# Side-chain replacements in a nanobody designed against a GIY-YIG domain protein

The target was a GIY-YIG domain-containing protein from Alphaproteobacteria, possibly just one domain of it: MRKPSSPEPAKREWFLYILECAGGRLYTGITLNLETRFEAHISGKGARFTRSYPPERIVFTCSFESRSEAQKAEYAVKRMPAAAKRQMIDEAAEENGLKIWANRKD

The starting binder was a 126-residue nanobody: EVQLLESGGGEVQPGGSLRLSCAASGFTISYRTMSWYRQAPGKQREWVSTILLGDITHYAESVKGRFTISRDNAKNTLYLQMSSLRAEDTAVYYCAAARPFLLPSLIRREEGYKYWGQGTLVTVKP

Backbone model:
């Protein structure tokens, strides 16, 4: 039987995500944990925006090696014209057939 | 249908420069994780460089400071600007596109890339 001598610290992936919210509005953020962050948004503990326009689902995610990289990508996405942002979301959905996360009602 | 077509390879003297191009169709290049790979004769294909959403770039140590990955969104084209070329840079260079949502642990691994071009040959003369 073999025991590991010591665990190495795990590198954490940072996620950029886009929420589709009430009225078709989009919210961009970053997080270490998509599920926990989505639940915070649903419960009204996420952001003032998502309290006013409740989140319905995650429509886009992307992963990065560091917070700094995720922040750079977040800045770029927030500056995208709305049409370009929607096109990026639609292309990803078409390739993956995605409906990954939705607002739970139970 | 997704297609990737590399061009710009050729013969060059040591210390010279070349710019490789990869014309993409079937998707919008500006938002996709894209990479260059290369394969020298008799060797395994190796990772060279990656560009991510937000134009975040990564380079293999052997090319850092000499190669620059970039893209032109209007032309839907990926580039690799190569300078200070050496004999060991002689290889067929491949353009590759990931699926959306590529995990960070896969950006340097062939398994993360779904679409590949046919390659363009770069020869650096002795």
């Amino acid at each position: 039987m073999r025991k590991p001598s010591s665990p190495e610290p795990a590198k954490r992936e940072w996620f950029l995500y886009i929420l589709e919210c009430a009225g078709g509005r989009l919210y961009t953020g970053i997080t270490l944990n998509l599920e926990t962050r989505f639940e915070a948004h649903i419960s009204g503990k996420g952001a003032r925006f998502t309290r006013s326009y409740p989140p319905e689902r995650i429509v886009f995610t992307c992963s990065f090696e560091s917070r700094s990289e995720a922040q750079k990508a977040e800045y770029a996405v927030k500056r995208m014209p709305a049409a370009a942002k929607r096109q990026m979301i639609d292309e990803a959905a078409e390739e993956n057939g995605l409906k990954i996360w939705a607002n739970r009602k139970d | 249908e997704v297609q990737l077509l590399e061009s710009g390879g050729g013969e060059v003297q040591p210390g010279g420069s070349l710019r490789l191009s990869c014309a993409a169709s079937g998707f919008t290049i500006s938002y996709r994780t894209m990479s260059w790979y290369r394969q020298a004769p008799g060797k395994q294909r190796e990772w060279v460089s990656t560009i991510l959403l937000g134009d975040i770039t990564h380079y293999a140590e052997s090319v850092k400071g000499r190669f620059t990955i970039s893209r032109d969104n209007a032309k839907n084209t990926l580039y690799l600007q190569m300078s200070s070329l050496r004999a060991e840079d002689t290889a067929v260079y491949y353009c590759a596109a990931a699926r959306p949502f590529l995990l960070p642990s896969l950006i340097r691994r062939e398994e993360g890339y779904k679409y590949w071009g046919q390659g363009t040959l770069v020869t650096v003369k002795p």

Numbering runs sequentially along each chain and follows no antibody scheme. All structures and binding outcomes here were computed, and none was measured in an experiment.

The site spanned a target strand, F60 to F64, and the neighboring helices. The nanobody's CDR2 met a hydrophobic patch around target F64 and V77. CDR1 lay against target M80, Q87, M88, E91 and E95, while CDR3 stretched from target A92 and N96 across the strand to E13 and E65. Each step was made on the best design so far, called the parent.

## Step 1: F101->G

Binder F101, in CDR3, rested against target F60, T61, A92, N96 and L98. Replacing it with glycine improved predicted binding, and the variant became the parent.

G101 only grazed target T61, but binder R32 gained a salt bridge to target E91, and the backbone of binder P100 gained a hydrogen bond to target N96. The ring may have kept the loop from settling against the helix.

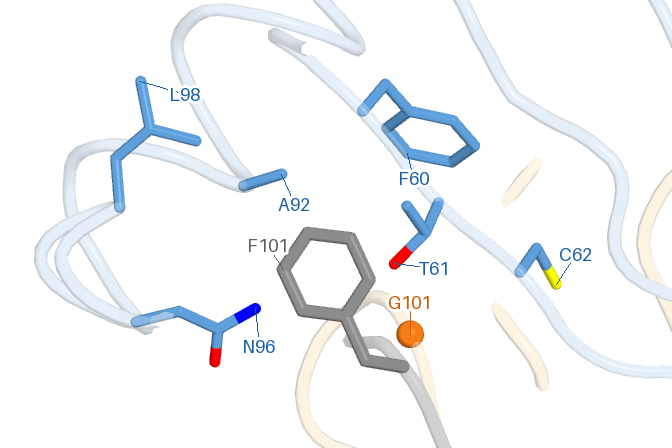
F101->G, with the old side chain in gray, the new residue in orange and target F60, T61, C62, A92, N96 and L98 in blue. Throughout, dashed lines are the polar contacts of just the one model drawn; the text counts only contacts that most of the models share.

## Step 2: R32->K

In CDR1, R32 formed salt bridges with target E91 and E95. Lysine was predicted to be strongly deleterious, so arginine stayed.

K32 reached only E95, and the bond from binder P100 to target N96 disappeared. Charge alone was apparently not enough: arginine's longer reach and broad guanidinium group probably suit this acidic helix face better.

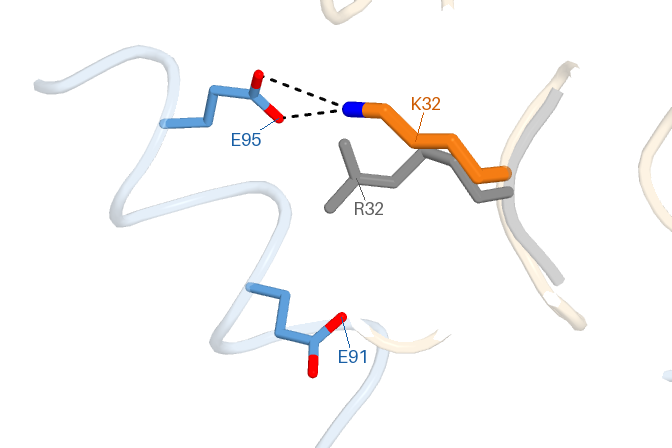
R32->K beside target E91 and E95.

## Step 3: F27->Y

F27 of CDR1 made only glancing contact with target E91. With tyrosine there, predicted binding was reduced, and the parent was kept.

Y27 had no lasting contact with the target. Binder P104 picked up target E65, but binder P100 lost its contact with target A92 and its bond to N96. The added hydroxyl may have acted indirectly, by shifting the loops.

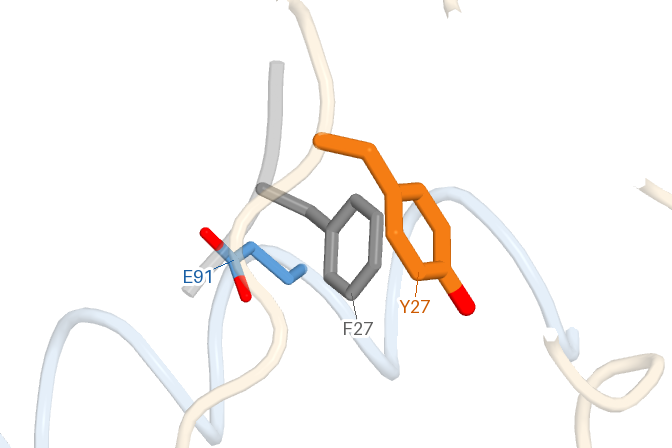
F27->Y near target E91.

## Step 4: G54->N

G54, in CDR2, lightly brushed target A73 and A76. Asparagine greatly reduced predicted binding and was dropped.

The variant could not be placed reliably on the target, so its contacts were unknown. Plausibly the loop passed too close to the helix to admit a side chain, or needed backbone angles that favor glycine.

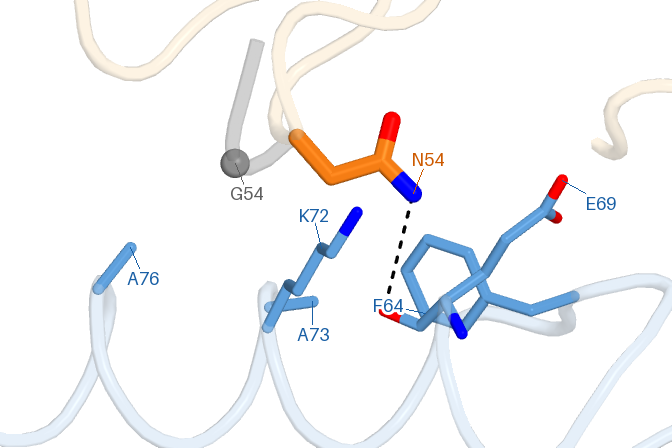
G54->N with target F64, E69, K72, A73 and A76.

## Step 5: L53->F

L53 of CDR2 sat among the hydrophobic target residues F60, F64, A73, V77 and M88. The replacement was predicted to be highly deleterious, and leucine remained.

F53 touched target V77, M80 and M88, having left F60, F64 and A73. The rigid ring was probably too bulky for the space between strand and helix.

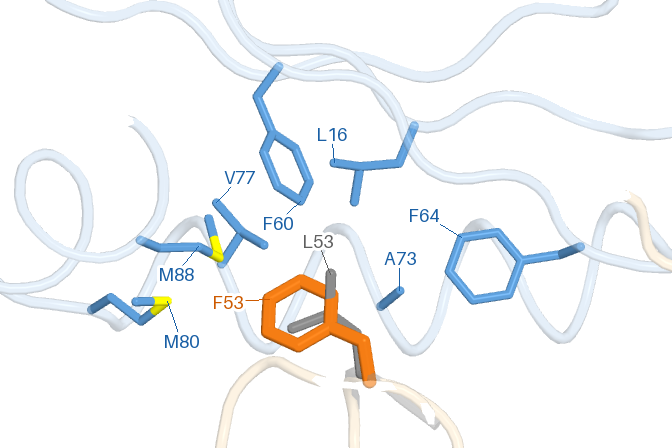
L53->F among target L16, F60, F64, A73, V77, M80 and M88.

## Step 6: L53->A

The same leucine, in the patch around target F60, V77 and M88, was shortened to alanine. Predicted binding was sharply reduced, and the parent stood.

No dependable bound arrangement emerged. A methyl group likely left the hollow underfilled, which together with step 5 suggested that size and shape mattered as well as hydrophobicity.

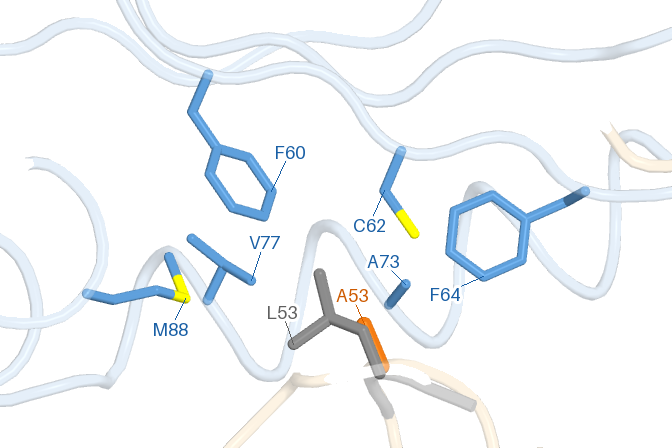
L53->A among target F60, C62, F64, A73, V77 and M88.

## Step 7: R99->H and L103->N

Both CDR3 residues were peripheral, with R99 skimming target E95 and N96, and L103 skimming target E13. Together the replacements reduced predicted binding, and neither was carried forward.

H99 made no persistent target contact, while N103 hydrogen-bonded to E13. Removing a positive charge near E95 or the cost of desolvating an amide could have outweighed that bond, but the two effects could not be separated.

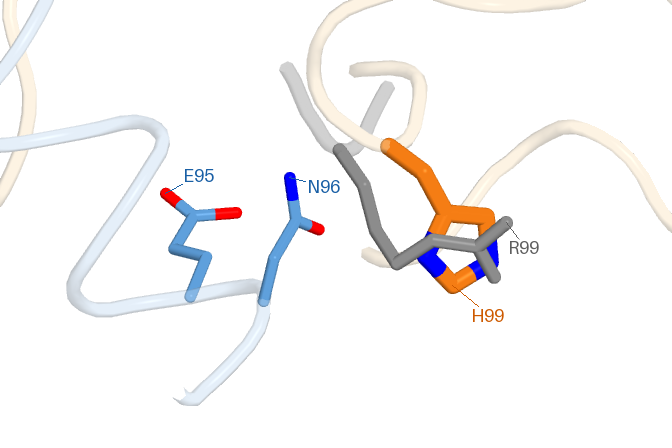
R99->H near target E95 and N96.

## Step 8: Y31->F

Y31 in CDR1 lay against target M80 and M88 and hydrogen-bonded to the M88 backbone. Removing its hydroxyl was predicted to be beneficial, and F31 joined the parent.

The ring kept both methionines and added target Q87 and E91. Elsewhere, binder P104 gained contact with target E65, while binder R32 lost its bridge to E91, so that bridge was evidently dispensable here. A plain hydrophobic ring probably fitted this methionine-rich surface better.

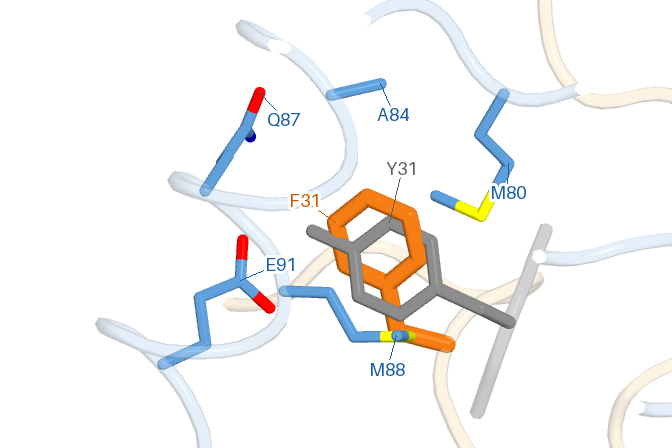
Y31->F with target M80, A84, Q87, M88 and E91.

## Step 9: L103->P

Binder L103 had only marginal contact with target E13 and S63. Proline improved predicted binding and was carried forward.

P103 touched the same residues just as lightly, so the contacts did not explain the gain. One possibility is that proline stiffened CDR3 in a useful shape.

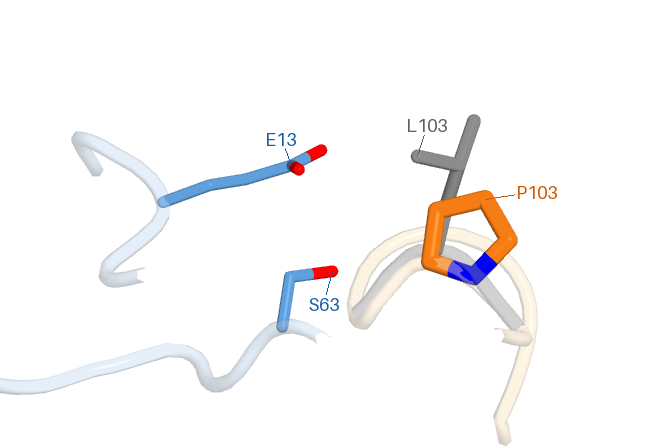
L103->P near target E13 and S63.

## Step 10: I107->V

I107 in CDR3 just reached target E65. Predicted binding was essentially unchanged with valine, and the parent kept isoleucine.

V107 had no stable target contact, which suggested that the original touch had contributed little.

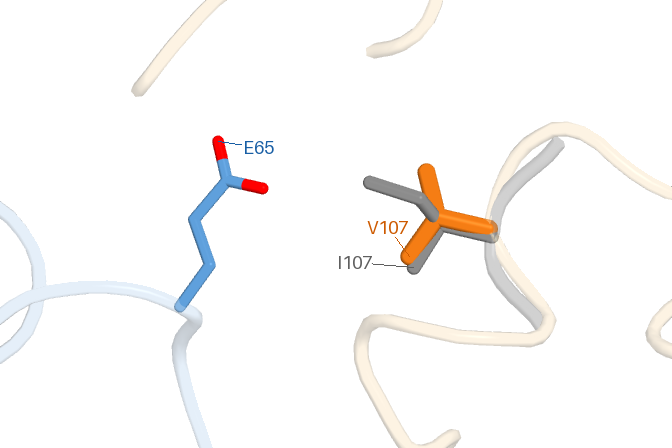
I107->V near target E65.

## Step 11: I56->G

I56 of CDR2 leaned on target F64, E69 and K72. Removing the side chain was predicted to be deleterious, and the replacement was discarded.

G56 held none of those contacts, although binder L52 now touched E69. Isoleucine had probably supplied useful cover for the F64 ring and the aliphatic stems of the charged residues.

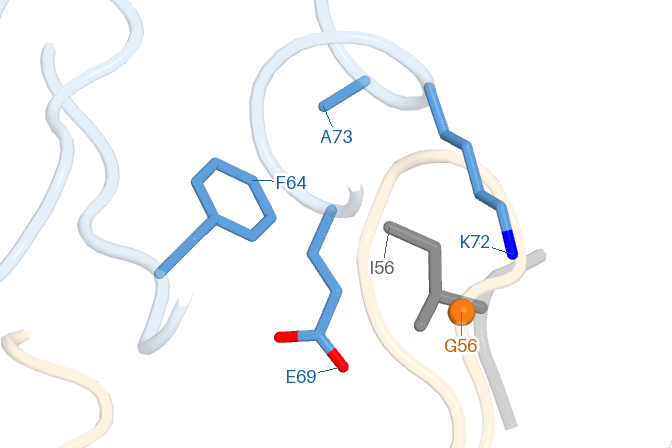
I56->G with target F64, E69, K72 and A73.

## Step 12: P100->Q

P100 in CDR3 lay along target A92, E95 and N96, with a backbone hydrogen bond to N96. Glutamine was predicted to be roughly neutral and was not adopted.

Q100 touched the same residues, but its backbone bond moved to E95, and binder Y115 lost both its hydrogen bond and its packing with E95. The position seemed to tolerate either side chain along the helix.

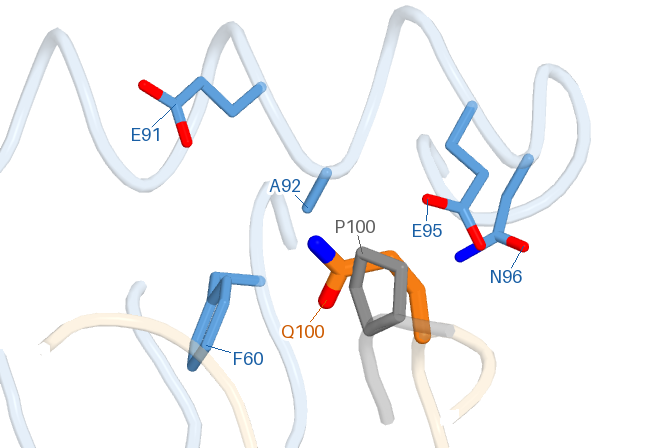
P100->Q with target F60, E91, A92, E95 and N96.

## Step 13: G54->K

In this parent, binder G54 faintly contacted target K72, A73 and A76. Lysine caused a large reduction in predicted binding, so glycine stayed.

As with asparagine, the modelled complex was too uncertain to interpret. Repulsion from target K72 may have contributed, but crowding or backbone strain would account for both variants.

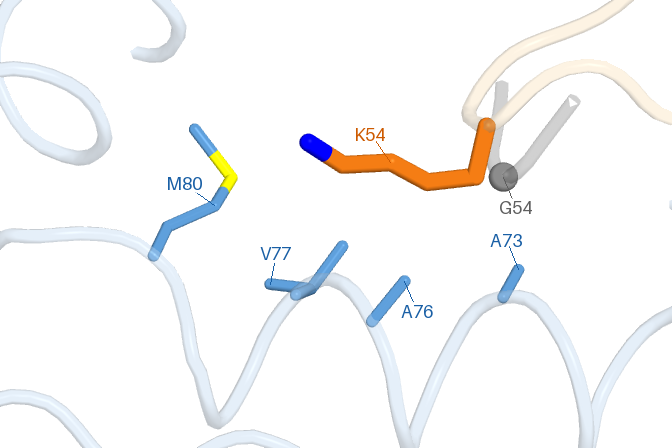
G54->K with target A73, A76, V77 and M80.

## Step 14: L53->I and P104->V

Binder L53 now touched target F60, V77 and M88, while P104 in CDR3 covered target E13, S63, F64 and E65. The pair improved predicted binding, and both entered the parent.

I53 retained only F60. V104 kept proline's contacts and added a backbone hydrogen bond to S63. Binder H58 also gained contact with target E65, and binder S105 a hydrogen bond to target E13. Unlike proline, valine has a backbone NH, and it favors extended conformations, which may have helped it pair with the strand. Neither replacement was tried alone, however, so neither could be given the credit.

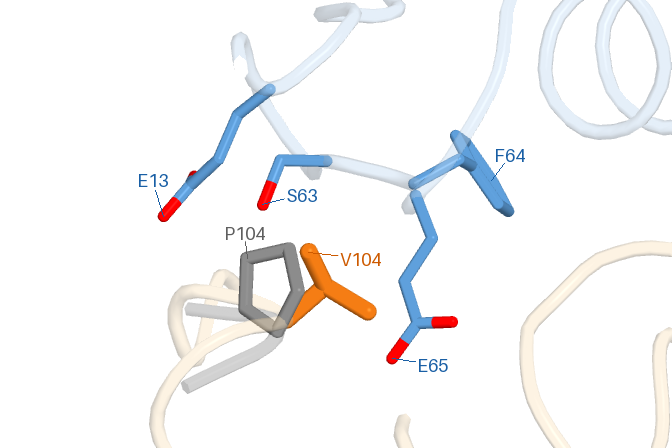
P104->V with target E13, S63, F64 and E65.

## Step 15: T28->H

T28 in CDR1 hydrogen-bonded to target Q87 and E91, and its backbone also bonded to E91. Histidine reduced predicted binding and was not kept.

H28 held only the Q87 bond. Binder F31 lost target Q87 and E91, and binder R32 switched from target E95 to E91. New contacts from binder I53 to target A73 and binder P100 to E91 did not compensate. The small threonine probably let CDR1 sit closer to the helix than an imidazole could.

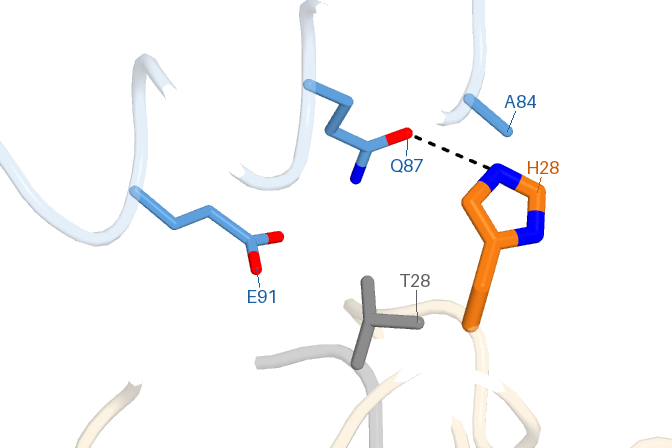
T28->H with target A84, Q87 and E91.

## Step 16: H58->K and V104->W

H58 of CDR2 touched target E65 and hydrogen-bonded to E69. Binder V104 covered target E13 and S63 to E65, with its backbone bonded to S63. The combination was predicted to be deleterious, leaving the parent in place.

K58 formed salt bridges with E65 and E69, and W104 kept everything except E13. Binder R32 and R99 gained bridges to target E91 and E95, respectively, and binder I53 reached target A73. However, binder T28 lost all its bonds to target Q87 and E91. One or both larger side chains may have tilted the nanobody at the expense of CDR1.

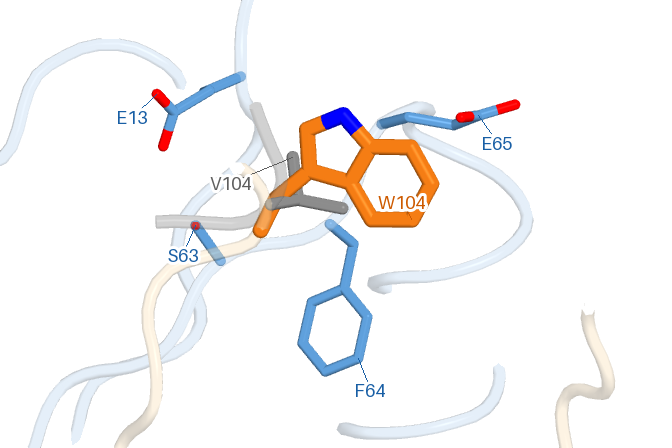
V104->W with target E13, S63, F64 and E65.

## Step 17: R108->Y

R108 in CDR3 made a salt bridge with target E65. Tyrosine left predicted binding about unchanged, and arginine was retained.

Y108 hydrogen-bonded to the same glutamate, so a neutral donor appeared to serve about as well as a charged one.

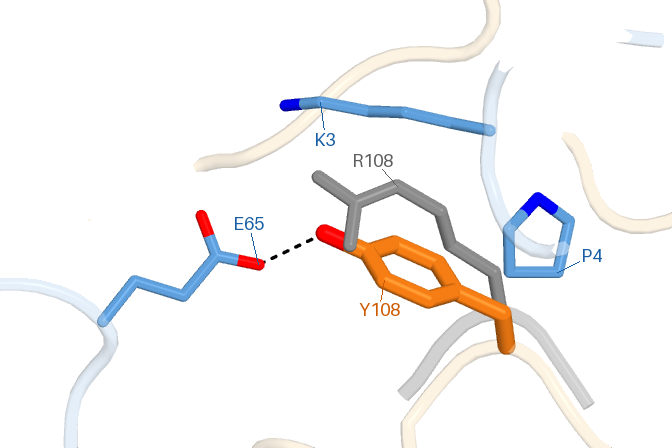
R108->Y with target K3, P4 and E65.

## The final design: Y31->F, L53->I, F101->G, L103->P and P104->V

The best design overall was the parent produced in step 14: EVQLLESGGGEVQPGGSLRLSCAASGFTISFRTMSWYRQAPGKQREWVSTILIGDITHYAESVKGRFTISRDNAKNTLYLQMSSLRAEDTAVYYCAAARPGLPVSLIRREEGYKYWGQGTLVTVKP

Its predicted binding was greatly improved over the start, and its interface was modelled with confidence.

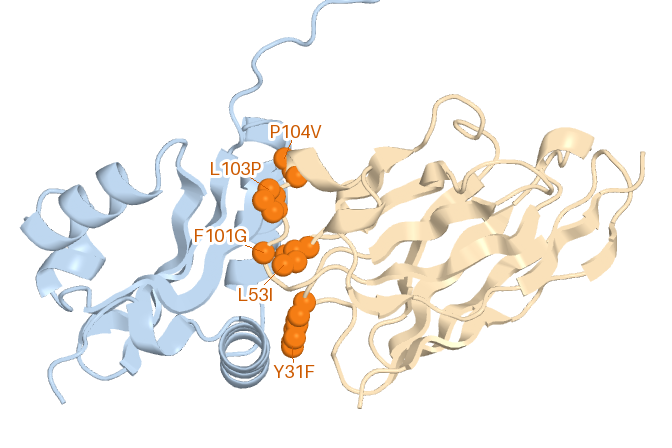
The whole final complex, with the target in pale blue, the binder in pale orange and side chains that differ from the start as orange spheres.

## What this target wants from a binder

The predictions favored a closely fitted hydrophobic center. That meant phenylalanine at binder position 31 against target M80 and M88, a medium aliphatic residue at 53 near target F60, and isoleucine at 56 over target F64. In CDR3 they favored glycine at 101 and proline at 103. Valine at 104, bonded through its backbone to target S63, was favored in combination with isoleucine at 53.

Around that center, the preferred polar residues were binder T28, for target Q87 and E91, and binder R32, for target E95. In the final model, binder K114 and Y115 also engaged E95, and binder H58 bonded to target E69. Binder positions 100, 107 and 108 each tolerated the one alternative tried.

The predictions argued most strongly against asparagine or lysine in place of binder G54, alanine or phenylalanine at 53, and lysine at 32. They also disfavored tyrosine at 27, histidine at 28, glycine at 56, and the pairs R99->H with L103->N and H58->K with V104->W. Added salt bridges or hydrogen bonds did not ensure better predicted binding, particularly when the CDR1 hydrogen bonds were lost in exchange.